The binder covered a largely hydrophobic β-sheet surface on the bacterial alginate biosynthesis protein AlgA, where exposed valines lay among aromatic and charged side chains. It was a helical minibinder of 63 residues. All structures and binding outcomes described here are computational estimates, and none was measured experimentally.

Target sequence: MIRLEGHAIPAHEPTSDERPWGAWELLGMGPNYKVKRLVIRPGHRLSLQYHHHRSEHWVVVQGEALVQRGDETLHLKPDEGCYIPARVAHRVANPGPELLVIVEVQFGHCREDDIVRIEDDYGRATPAR

Starting binder sequence: NEEEEIKLLEKLEDELLEDYAEVFRRVYEKMKKDPEKYHASPEIIETFLEIYLEFRKVIEKRR

In the starting model, binder helices 2 and 3 lay across target Val35, Val59, Val61, Val103 and Val105. Each round introduced mutations into the template, the best design up to that point, and was judged against it. Only predicted improvements were carried forward.

## Round 1: E5F/L16E

Neither binder Glu5, in helix 1, nor Leu16, in helix 2, had a consistent target contact. Together, E5F/L16E was predicted to stabilize the complex, and the variant became the template. Phe5 rested on target Gly28 and Tyr33, while Glu16 formed a salt bridge with target Arg37. The binder also shifted, bringing its Leu8 onto target Thr15, Leu26 and Leu27, while its Glu13 lost backbone hydrogen bonds to the target's N-terminus. Either the aromatic packing or the charge pair, or both, could explain the gain.

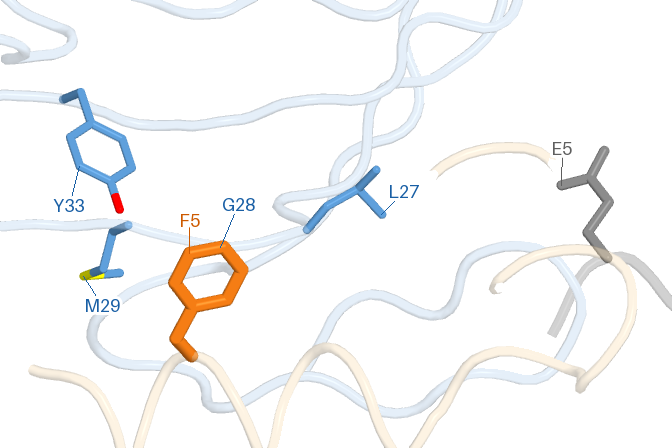
E5F near target Leu27, Gly28, Met29 and Tyr33, with the earlier binder superposed on the new pose (old side chain gray, new side chain orange, target residues blue). Here and below, any dashes link polar atoms that lie close in one sampled model; a bond that most other predictions lack is treated as absent in the text.

## Round 2: Y20L/T47I

Binder Tyr20, in helix 2, hydrogen-bonded to target Arg37 and lay against Val61 and Val103, while binder Thr47, in helix 3, touched target Tyr33 and Phe107. Y20L/T47I was expected to hurt severely, and no reliable binding arrangement emerged. Losing the tyrosine's ring and hydroxyl was a plausible cause, but neither mutation was tried alone.

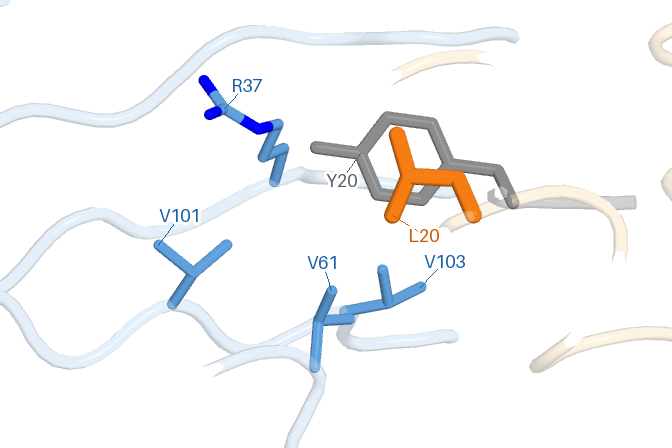
Y20L with target Arg37, Val61, Val101 and Val103.

## Round 3: D19L

D19L replaced a helix 2 aspartate that made no persistent contact with the target. The mutation was predicted to boost binding greatly and entered the template. Leu19 settled against target Val61, probably extending the hydrophobic interface where a carboxylate had been a poor match.

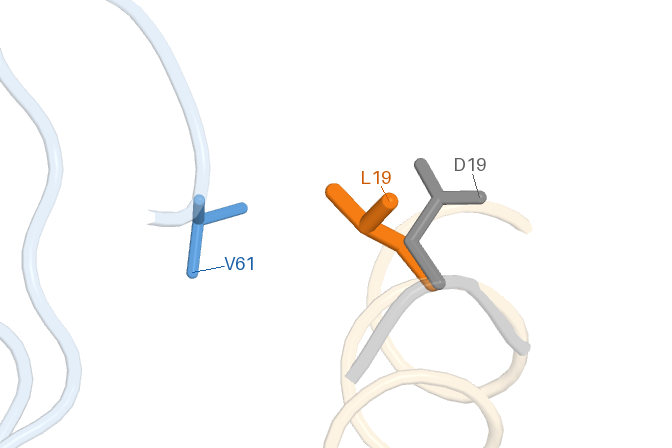
D19L beside target Val61.

## Round 4: F5V

Binder Phe5 lay over target Leu27, Gly28 and Tyr33 in the template. Shortening it through F5V was predicted to diminish binding. Val5 met target Met1 and Met29 instead, and binder Leu9 replaced Leu8 against target Leu27. Valine seemed too small to cover the flat patch at the glycine as a ring could.

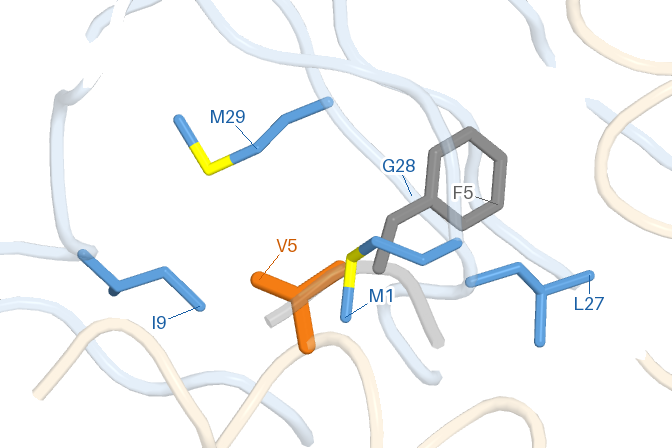
F5V with target Met1, Ile9, Leu27, Gly28 and Met29, the earlier binder superposed on the new pose.

## Round 5: L8Y/I51W

L8Y/I51W enlarged binder Leu8, which touched target Thr15, Leu26 and Leu27, and binder Ile51 in helix 3, which sat among target Tyr33, Val35 and Val105. The pair was predicted to destabilize the complex severely, and the binder could not be placed with confidence. Tryptophan may have overfilled a tight site, although the tyrosine could also have contributed.

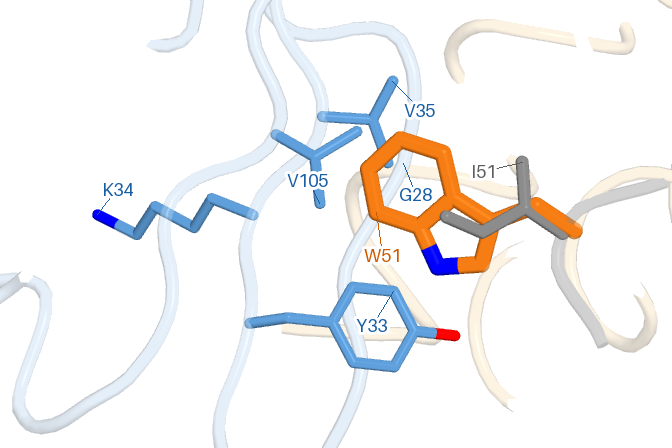
I51W, superposed on the template's pose, with target Gly28, Tyr33, Lys34, Val35 and Val105.

## Round 6: K30Y/I44Q

Binder Lys30, in helix 2, held target Asp79 through a salt bridge and a backbone hydrogen bond, and binder Ile44, in helix 3, contacted target His57 and Phe107. K30Y/I44Q was expected to hurt greatly. Tyr30 only grazed Asp79, and Gln44 kept Phe107 but lost His57. The costs of the broken charge pair and the reduced packing could not be separated.

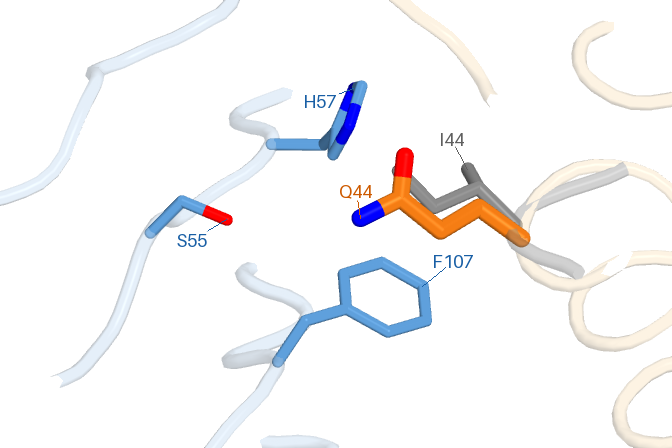
I44Q with target Ser55, His57 and Phe107.

## Round 7: F24N

From the middle of helix 2, binder Phe24 reached target Val35, Val103 and Val105. F24N was predicted to diminish binding sharply, leaving no dependable model of the complex. An amide facing these valines would probably shed water without finding replacement hydrogen bonds.

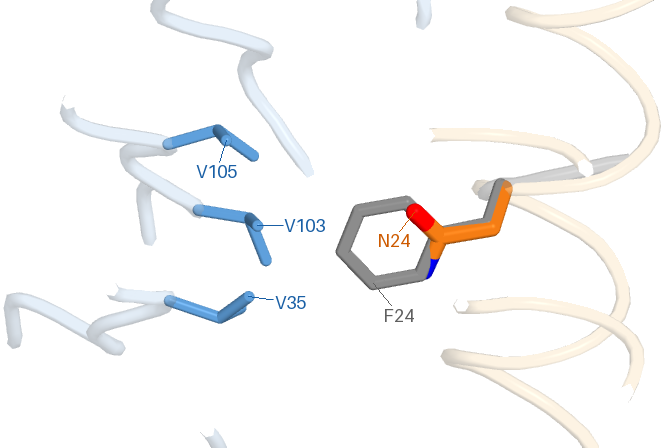
F24N, superposed on the template's pose, with target Val35, Val103 and Val105.

## Round 8: F48Y

F48Y added a hydroxyl to the helix 3 ring lodged against target His57, Val105 and Phe107. This was predicted to destabilize the complex. Tyr48 retained only Val105, while binder Phe5 lost target Leu27 and binder Val23 lost target Val59. Accommodating the hydroxyl may have displaced the ring and disturbed packing farther away.

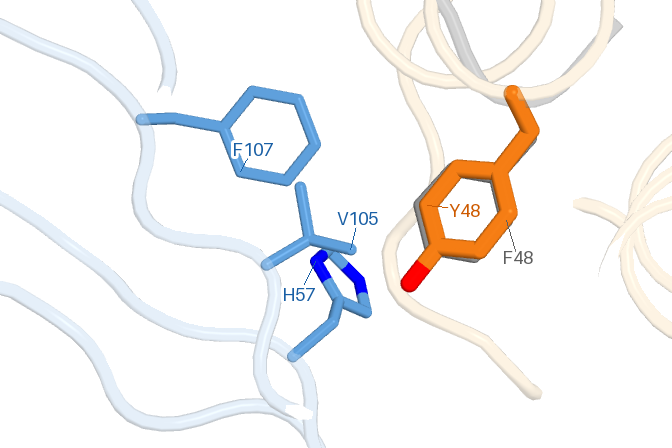
F48Y with target His57, Val105 and Phe107.

## Round 9: V27T

Binder Val27, in helix 2, rested on target Val59. V27T, which exchanged a methyl group for a hydroxyl, was expected to help and was carried forward. Thr27 made only marginal contact with Val59, and no new interaction appeared, so the contacts did not explain the gain.

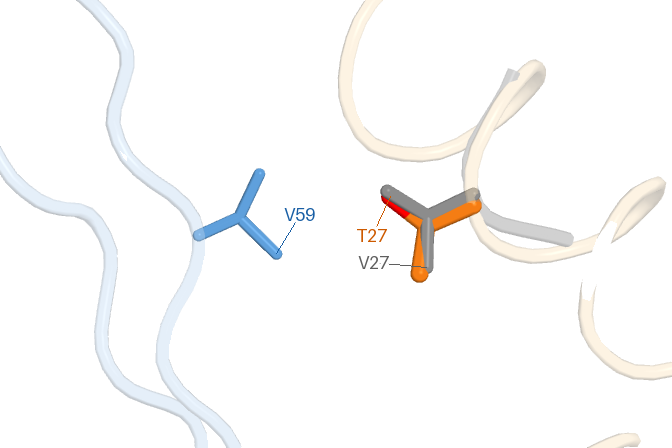
V27T beside target Val59.

## Round 10: F5R/L8K

F5R/L8K placed positive charges in helix 1, where Phe5 covered target Leu27, Gly28 and Tyr33, and Leu8 met target Thr15, Leu26 and Leu27. The combination was predicted to diminish binding. Arg5 merely brushed target Met29, Lys8 found no lasting partner, and binder Leu12 lost target Leu27. Charged groups appeared ill suited to this mostly nonpolar patch.

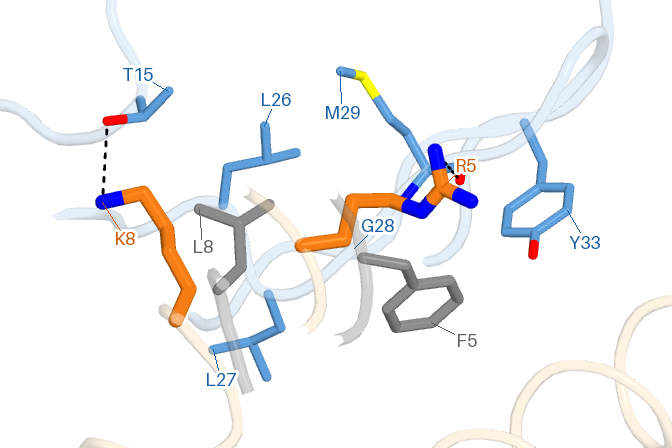
F5R/L8K with target Thr15, Leu26, Leu27, Gly28, Met29 and Tyr33.

## Round 11: L8F

L8F put a ring in place of the binder leucine facing target Thr15, Leu26 and Leu27. It was expected to hurt. Phe8 touched the same residues, so the contacts offered no explanation, though leucine's shape may have fitted better.

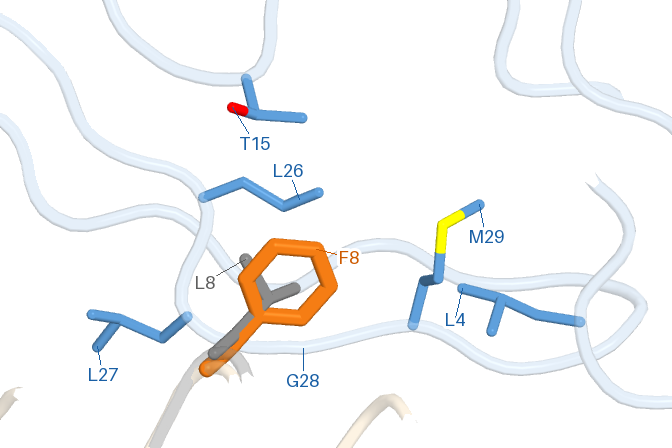
L8F with target Leu4, Thr15, Leu26, Leu27, Gly28 and Met29.

## Round 12: L12T

Binder Leu12, in the loop after helix 1, leaned on target Leu27. L12T was predicted to destabilize the complex. Thr12 had no regular contact, and the binder moved, separating its Phe5 from target Tyr33 and its Leu8 from target Thr15. The longer leucine probably helped seat helix 1.

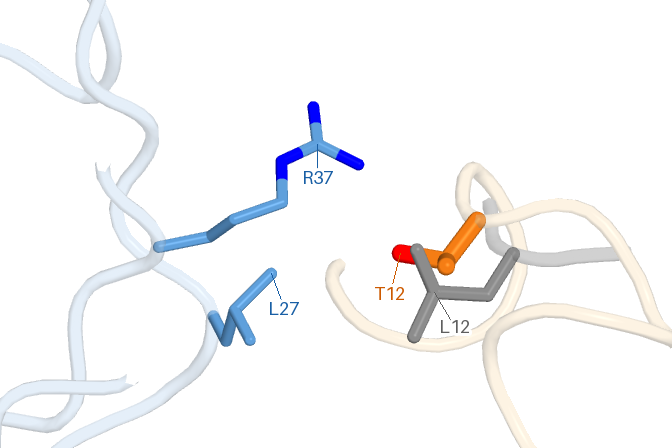
L12T with target Leu27 and Arg37.

## Round 13: L12E/K30N

L12E/K30N altered both the binder leucine on target Leu27 and the lysine paired with target Asp79. These mutations were predicted to diminish binding greatly. In a shifted pose, Glu12 touched target Ile2 and formed a salt bridge with Arg37, but approached the like charge of target Glu25. Asn30 had no stable partner, and binder Phe5 left its patch. Repulsion, lost packing and the missing lysine interactions may all have contributed.

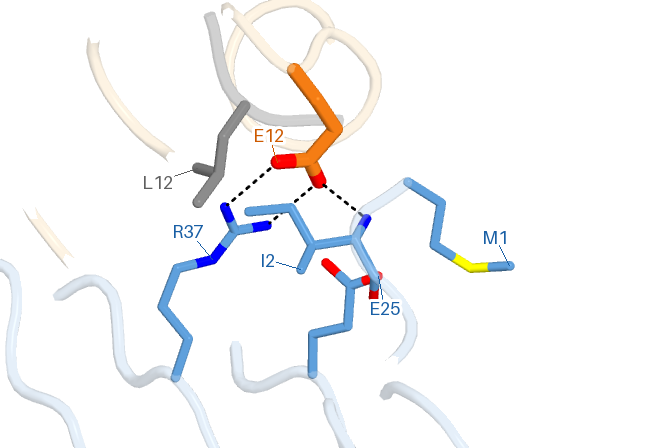
L12E with target Met1, Ile2, Glu25 and Arg37, the earlier binder superposed on the new pose.

## Round 14: I44T

I44T shortened the binder side chain against target His57 and Phe107. Predicted binding was essentially unchanged, and the template kept isoleucine. Thr44 preserved both contacts, suggesting that a smaller β-branched residue sufficed.

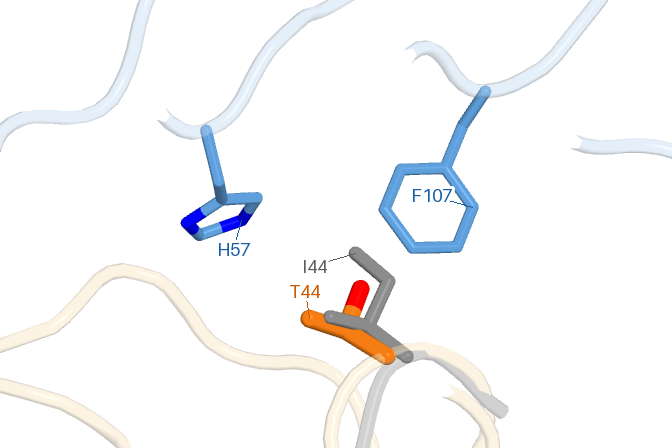
I44T with target His57 and Phe107.

## Round 15: V23A

Binder Val23, in helix 2, lay against target Val59. V23A was expected neither to help nor to hurt. Ala23 only skimmed target Val59 and Val61, but binder Thr27 closed onto Val59, and the backbone of binder His39 hydrogen-bonded to target His57. These gains may have offset the smaller side chain and the loss of contacts from binder Leu8 to target Thr15 and from the hydroxyl of binder Tyr20 to target Arg37.

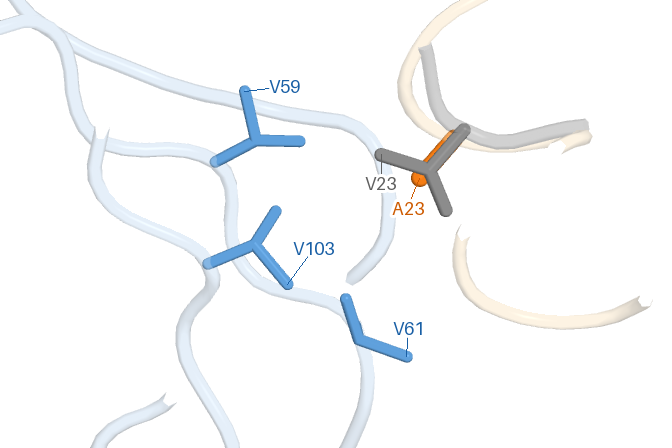
V23A with target Val59, Val61 and Val103.

## Round 16: L19F

L19F enlarged the binder residue covering target Val61. The complex was predicted to be about as stable as before, so leucine stayed. Phe19 still met Val61, although binder Val23 lost target Val59 and binder Phe24 lost target Val105. Either hydrophobic side chain apparently served.

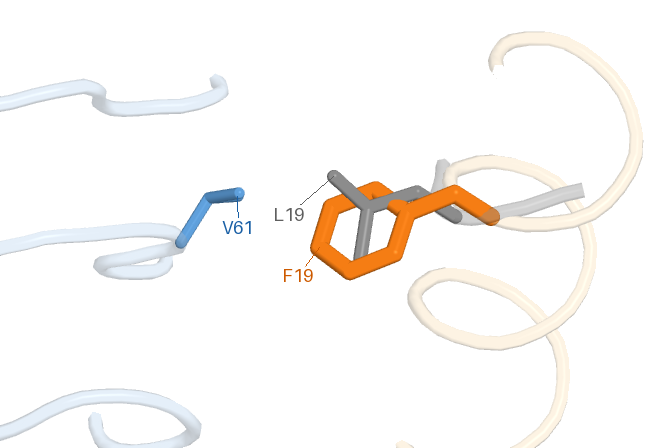
L19F beside target Val61.

## Round 17: F24I

F24I substituted an aliphatic side chain for the binder ring on target Val35, Val103 and Val105. It was expected to make little difference and was not retained. Ile24 scarcely reached Val103, binder Thr27 gained contact with target Val59, and binder Tyr20 lost its hydrogen bond to target Arg37. Set beside F24N, this suggested that nonpolar character mattered more than aromaticity.

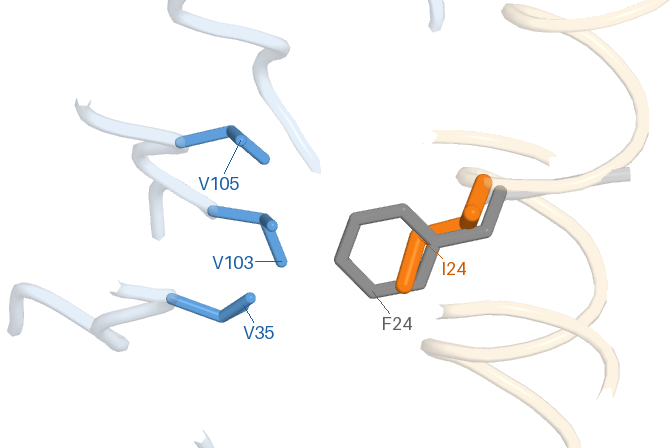
F24I with target Val35, Val103 and Val105.

## The resulting design

The best design was that of round 9, carrying E5F/L16E/D19L/V27T. Its interface was modelled with confidence, and it was predicted to bind far better than the starting design.

Final binder sequence: NEEEFIKLLEKLEDEELELYAEVFRRTYEKMKKDPEKYHASPEIIETFLEIYLEFRKVIEKRR

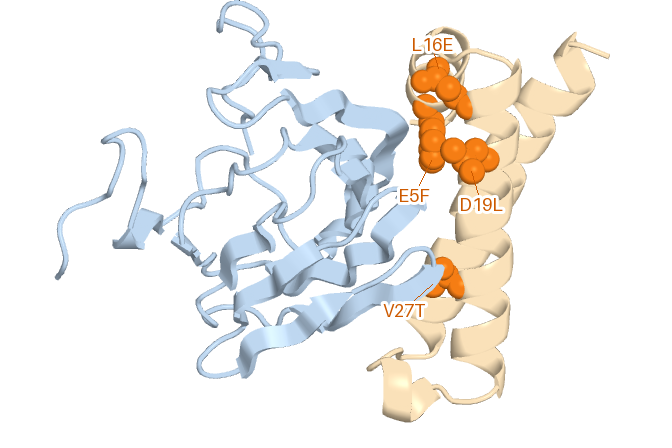
The final complex, with the target pale blue, the binder pale orange and side chains that differ from the start as orange spheres.

The predictions favored a binder that covered the target's valines with nonpolar side chains: leucine or phenylalanine at position 19, phenylalanine or isoleucine at 24, and phenylalanine at 48. Binder Phe5, Leu8 and Leu12 were preferred on the neighbouring patch around target Leu27. Threonine was favored over valine at binder position 27, while 23 tolerated alanine and 44 tolerated threonine.

The best models also paired binder Glu16 and Tyr20 with target Arg37, paired binder Lys30 with target Asp79, and kept binder Thr47 and Ile51 against target Tyr33, although these positions were changed only in double mutants. The predictions argued against aspartate at binder position 19, asparagine at 24, tyrosine at 48, a bulkier ring at 8, and small or charged residues facing the Leu27 patch.